Researcher: A histidine, one of an adjacent pair in a loop, marks this site on a bacterial DUF2267 domain-containing protein.

The target is: MTQPQEIVHASRQFQDWLSALKTRAMFATHNQSFASMRSVMHRLRRYMNTDQVLAFADALPPLPRGLFIEGWRPCPALDLVSEQQLAREVYDDLTAHHSPPDTIVRDVLTIMAKQLDAHNAKIAGEQLPPVLQPLWPNSGQTA

The starting 74-residue minibinder is: SRARKRRIRREIRRQYERELAGLPPELRRQFEDILDDFLNEDDPDDDAEVIAIRILLRAPAQQLTIRFERRARR

The two are predicted to dock like this:
């Protein structure tokens, strides 16, 4: 059975994201990557206002976009004071099944930034809480 | 197959019985969850006769890497 090319591409693209994270974080399975990326995305969005969440989501390819928005409800943005605060929330989300590395937040942000084209990477990075913006790798923003 | 996966699970548990018995309950639970994920992962490029797994357990006070490999068979 053949799938539409857009579906095939979206699936392969997201699999590439998960595999890159698996290698970077030294996970044993793609499921660890998926759960970790979901946790980082869901904890991150709590620190973004509605416009930021929507702009960030719009910069993502379809599958990570759906994951980022899953179950989201608009609410006032919380204050994030450090990468470590977010990493601890992610650790707590996951620890019943596995423990991610201490660097999990910057690992996920790095993978996302590298996988996005320059235009979308710039837009997405601008939506991040200020304390995380330096973690968004460079932009070379030059095409 | 399920039968093959059960055999591999038993072999890994037997080979690392001492290390696993010494783990705190939370790390042992993590090991079992990761192993189950690995054995259930659909990987079309892996030969069913060749198994390589690396499980890294992370905790504030310790890290443990469990590595399991079997030779390819025909």
């Amino acid at each position: 059975m053949t799938q539409p090319q857009e579906i095939v591409h979206a699936s392969r693209q997201f699999q590439d994201w998960l595999s890159a994270l698996k290698t970077r974080a030294m996970f044993a399975t793609h499921n660890q990557s998926f759960a970790s990326m979901r946790s980082v995305m869901h904890r991150l969005r709590r620190y973004m206002n509605t416009d930021q969440v929507l702009a960030f989501a719009d910069a993502l390819p379809p599958l990570p976009r759906g994951l980022f928005i899953e179950g989201w409800r608009p609410c006032p943005a919380l204050d994030l004071v450090s990468e470590q605060q977010l990493a601890r929330e992610v650790y707590d989300d996951l620890t019943a099944h596995h423990s991610p590395p201490d660097t999990i937040v910057r690992d996920v942000l790095t993978i996302m930034a590298k996988q996005l084209d320059a235009h979308n990477a710039k837009i997405a990075g601008e939506q991040l809480p200020p304390v995380l913006q330096p973690l968004w790798p460079n932009s070379g923003q030059t095409a | 197959s399920r039968a093959r996966k059960r055999r591999i699970r038993r072999e890994i548990r037997r080979q690392y019985e001492r290390e696993l018995a010494g783990l705190p309950p939370e790390l042992r639970r993590q090991f079992e969850d990761i192993l189950d994920d690995f054995l259930n992962e659909d990987d079309p490029d892996d030969d069913a006769e060749v198994i390589a797994i690396r499980i890294l357990l992370r905790a504030p006070a310790q890290q443990l890497t469990i590595r399991f490999e079997r030779r390819a068979r025909r």

How do they meet?

Modeller: Every structure and binding effect here is a computational prediction, not a measurement. The binder's second helix lies against the target's histidine pair, H97 and H98, and its T29 to Q32 stretch. Binder R58, on the first strand, reaches target A25, S99 and P101.

Researcher: Is the D33I candidate predicted to bind less well than the start?

Modeller: No, better, and it becomes the incumbent, the base for further edits. On the second helix, aspartate's hydrogen bond to target H97 gives way to isoleucine packing against it. That histidine seems to suit a nonpolar neighbour.

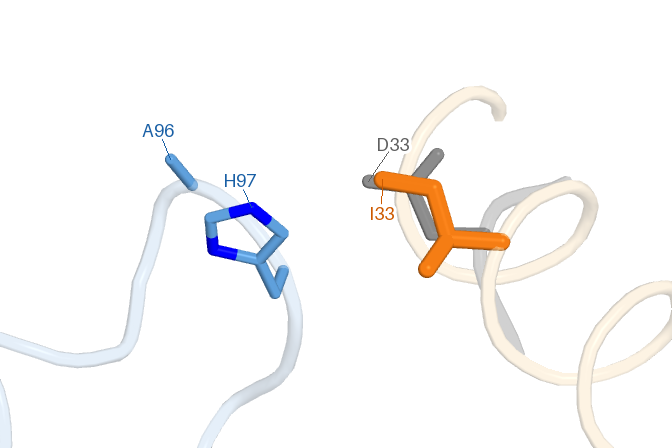
D33I beside target A96 and H97, with the old side chain gray, the new one orange and target residues blue. Here and below, any dashes link polar atoms that lie close in one sampled model; some don't hold up in repeat predictions, and the text doesn't count them.

Researcher: Is F38T bad news for predicted binding?

Modeller: Yes, very bad. The second-helix phenylalanine only grazes target A28 and T29, yet with threonine the binder cannot be reliably placed. Such light contacts don't explain that; perhaps the ring supports the binder's fold.

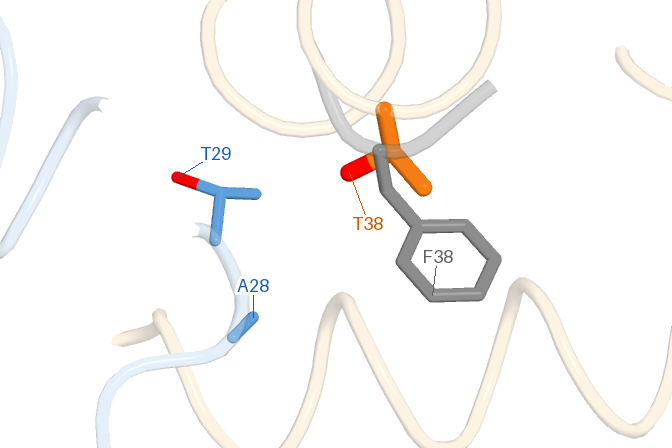
F38T overlaid on the earlier pose, near target A28 and T29.

Researcher: With R54F and R58F, is modelled binding stronger or weaker?

Modeller: Far weaker. These first-strand arginines meet target loops, R54 brushing M26 and A28, and R58 resting against S99 and P101. Two phenylalanines leave no dependable arrangement, and neither can be blamed alone.

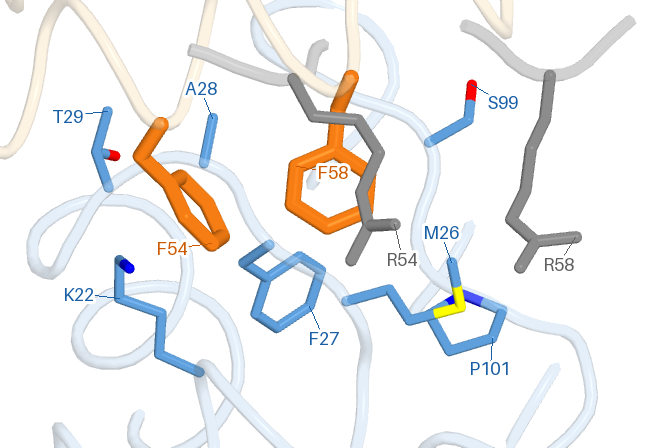
R54F and R58F overlaid on the earlier pose, near target M26, A28, S99 and P101.

Researcher: With Q30I and R58Y, is the predicted complex more or less stable?

Modeller: Much less stable. Binder Q30, on the second helix, hydrogen-bonds to target S99 and the T95 backbone while lying against H97 and H98. Isoleucine's side chain cannot form those bonds, which may contribute to the uncertain docking, but binder R58 changes too.

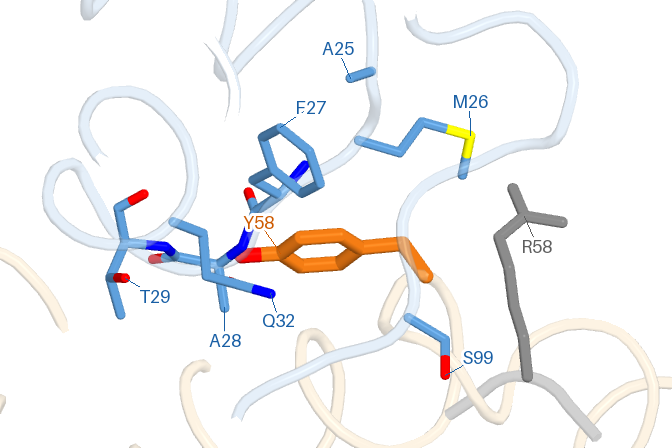
R58Y overlaid on the earlier pose, near target A25, M26 and S99.

Researcher: Is it true that D43S with A61G leaves predicted binding unaffected?

Modeller: No, it rises, and both edits join the incumbent. Neither loop position holds a target contact before or after, though binder F38 now settles against target T29. The benefit is presumably indirect, perhaps through loop geometry.

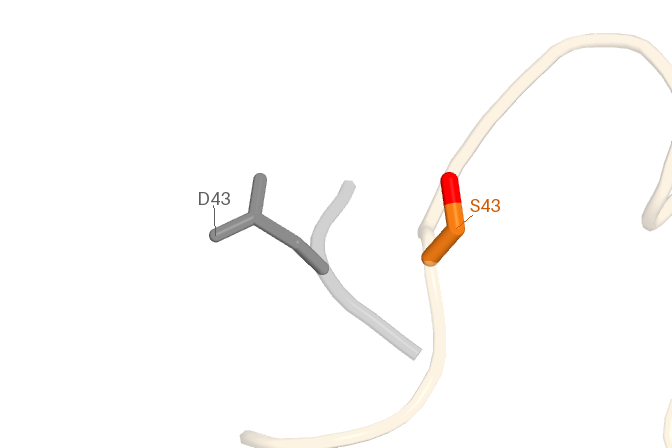
D43S, with no target residue close enough to draw.

Researcher: Is Q30R with R58P favourable for computed binding?

Modeller: No, strongly unfavourable. In the incumbent, Q30 bonds to target T95 and S99, and R58 touches target P101; the candidate has no trustworthy placement. Arginine may be too long for glutamine's niche, and proline may distort the strand.

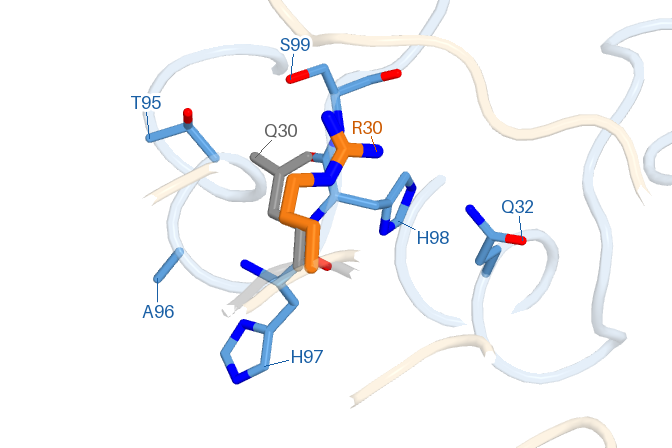
Q30R overlaid on the earlier pose, near target Q32 and T95 to S99.

Researcher: Is the candidate with E41R and R58E expected to bind less well than the incumbent?

Modeller: Yes, far less well. Binder E41, on the second helix, hydrogen-bonds to target H30, while R58 meets target P101. Reversing both charges leaves the docking unresolved, and either edit could be responsible.

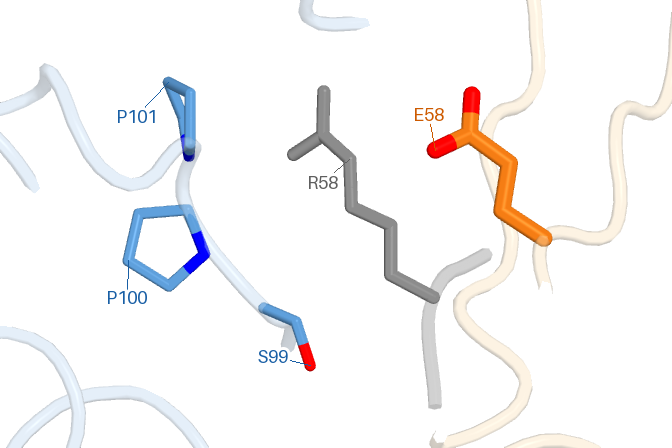
R58E overlaid on the earlier pose, near target S99, P100 and P101.

Researcher: Is I33F with R54P bad news in the predictions?

Modeller: Neither good nor bad, so the incumbent stays. Phenylalanine lies against target H97 as isoleucine does, fitting a preference for nonpolar contact. Proline still skims target A28 but leaves M26. Binder D37 gains hydrogen bonds to target T29 and N31, and binder P60 meets target Y91, without net benefit.

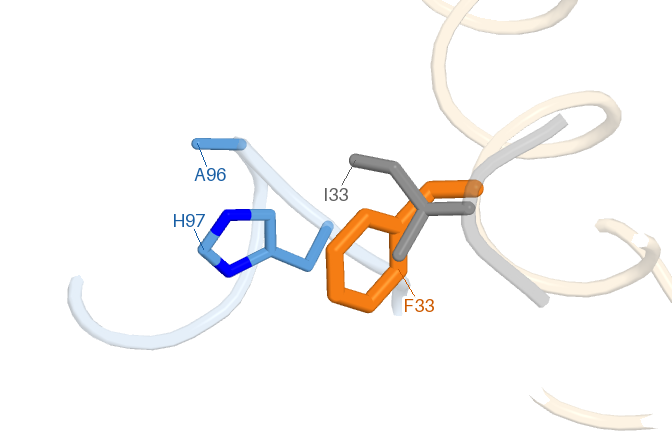
I33F beside target A96 and H97.

Researcher: For Q30S alone, is predicted binding stronger or weaker?

Modeller: Much weaker. Glutamine bonds to the backbone of target T95 and S99 and the S99 side chain, and leans on the histidine pair. With serine, no convincing complex emerges. It is polar too, so reach probably matters alongside hydrogen bonding.

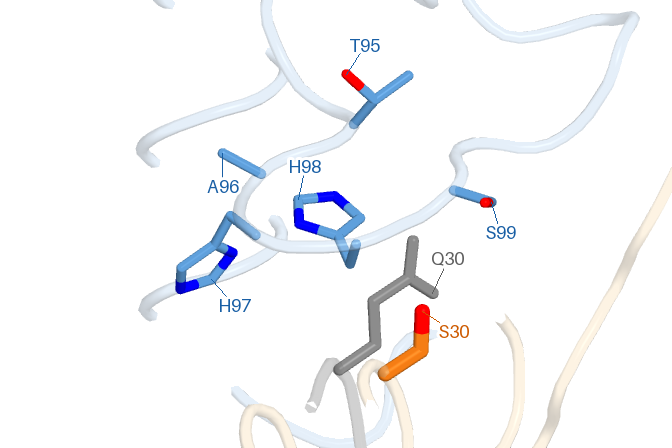
Q30S beside target T95 to S99.

Researcher: Do R54V and R58Y make the modelled complex more or less stable?

Modeller: Far less stable. R54's faint contact with target M26 and A28 disappears, as does R58's with target P101. Neither replacement keeps a hold on the target, suggesting this part of the strand disengages.

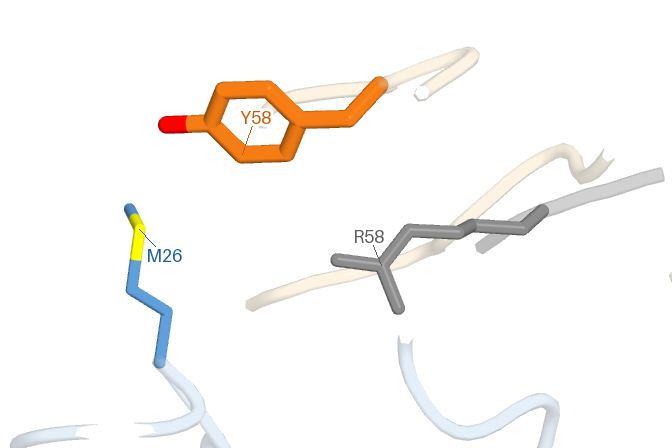
R58Y near target M26, with the old binder overlaid on the new pose.

Researcher: Do L56I and R70D leave computed binding unaffected?

Modeller: No, it rises, and this candidate becomes the incumbent. On the first strand, isoleucine nestles against target M26, where leucine has no lasting contact. Position 70, on the second strand, stays out of the interface. Binder D42 takes over from E41 at target H30 and from F38 at target T29. Hydrophobic contact with methionine plausibly helps, though the edits' effects can't be separated.

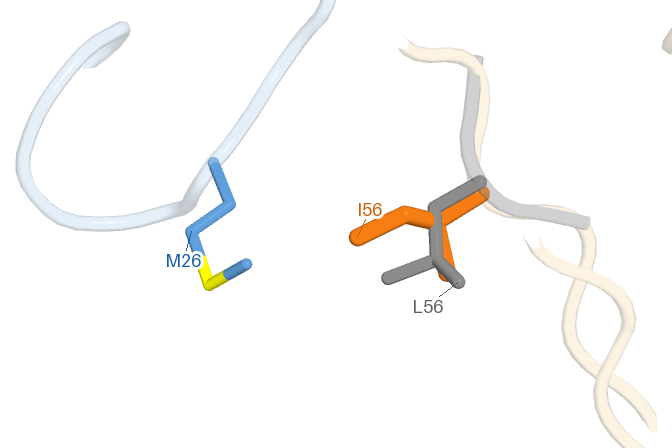
L56I beside target M26.

Researcher: Is R54Q with A59I favourable for predicted binding?

Modeller: No, unfavourable. R54 now rests against target M26, whereas glutamine only skims M26 and A28. Further along the strand, isoleucine grazes target Y91 just as alanine does. Looser contact with the methionine may be the cost, but the added bulk could also matter.

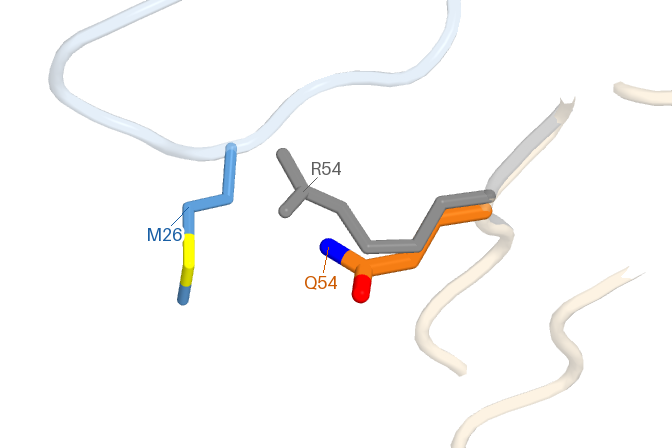
R54Q beside target M26.

Researcher: Is the candidate with Q30D and E41M predicted to bind less well?

Modeller: Yes, far less well, and its placement is unreliable. Binder E41 by now only brushes target N31, while Q30 retains its bonds to target T95 and S99. The shorter aspartate, lacking an amide donor, is the likelier cause, given the Q30S result.

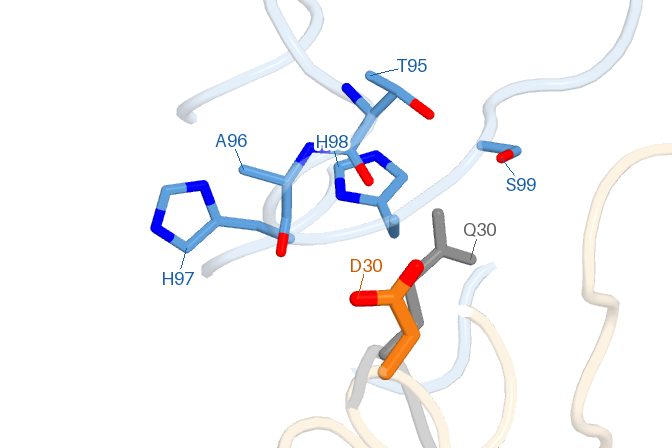
Q30D overlaid on the earlier pose, near target T95 to S99.

Researcher: Is R9A bad news for modelled binding?

Modeller: Yes, bad news. Neither residue at this first-helix position keeps a target contact, yet the binder shifts. Its Q30 loses target H98 and the bond to the S99 side chain, and its I33 leaves target H97. Binder F38 and E41 gain contacts with target A28 and H30, respectively. The arginine may help maintain the binder's shape.

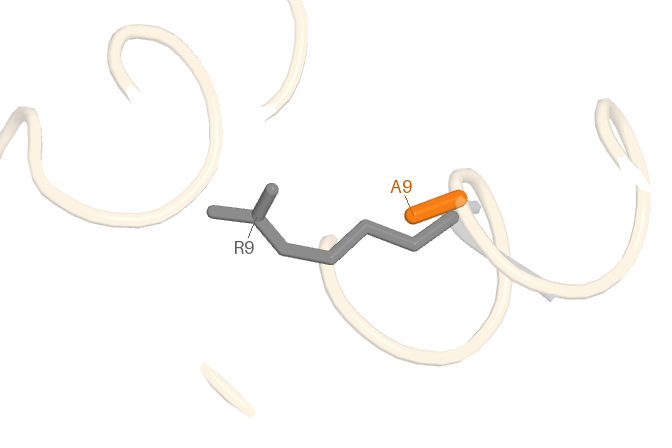
R9A, with the old binder overlaid on the new pose and no target residue close enough to draw.

Researcher: For A59E, is expected binding stronger or weaker?

Modeller: Weaker. Alanine's light touch on target Y91 is lost, and binder E41 replaces D42 at target T29 and H30. A larger, charged side chain may disturb how the strand sits, though the contacts don't settle it.

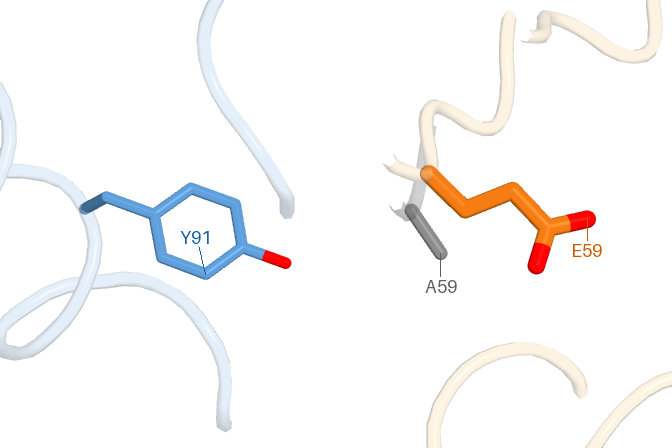
A59E near target Y91.

Researcher: With I56V and R58Y, is the predicted complex more or less stable?

Modeller: Much less stable. The smaller valine scarcely reaches target M26. Tyrosine lies along target S99 to P101 and bonds to the A25 backbone, but arginine's hydrogen bonds with S99 are gone. Binder R54 also loses its packing against target M26, and binder D42 against target H30. Both edits may contribute.

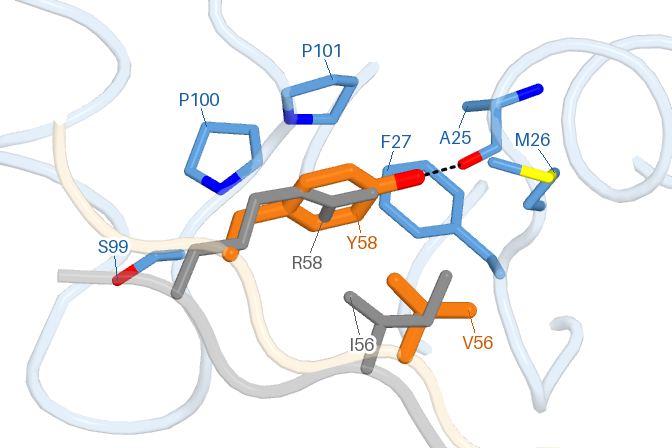
I56V and R58Y beside target A25, M26 and S99 to P101.

Researcher: Which candidate is best overall?

Modeller: The one carrying D33I, D43S, L56I, A61G and R70D, predicted to bind far better than the start, with a confidently modelled interface.

Its sequence is: SRARKRRIRREIRRQYERELAGLPPELRRQFEIILDDFLNEDSPDDDAEVIAIRIILRAPGQQLTIRFEDRARR

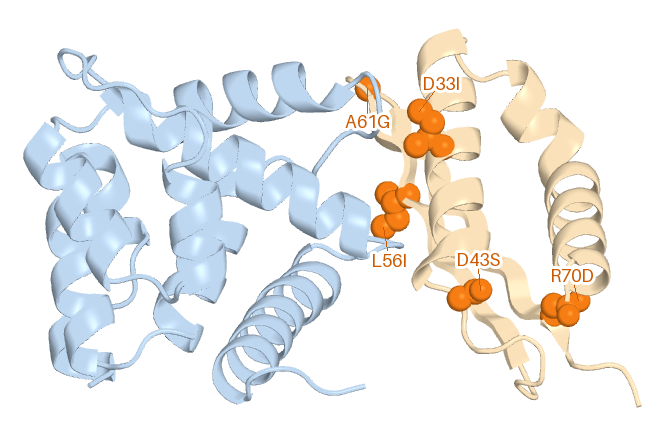
The final complex, with the target pale blue, the binder pale orange and side chains that differ from the start as orange spheres.

Researcher: What does this target want from a binder?

Modeller: On the binder's second helix, the predictions favor glutamine at 30, bonding to target T95 and S99, with nonpolar side chains at 33 and 34 against target H97 and H98. Binder D37 meets target T29 and N31, and the acidic D42 bonds to target H30, although binder positions 34, 37 and 42 are never varied.

On the first strand, they favor R54 and I56 against target M26, a small residue at 59, and R58 along target S99 to P101. Every candidate replacing R58 fares far worse, though always with a second edit.

They argue against shortening binder Q30, putting an acid at 59, or assuming that residues with little target contact, such as binder R9 and F38, are free to change.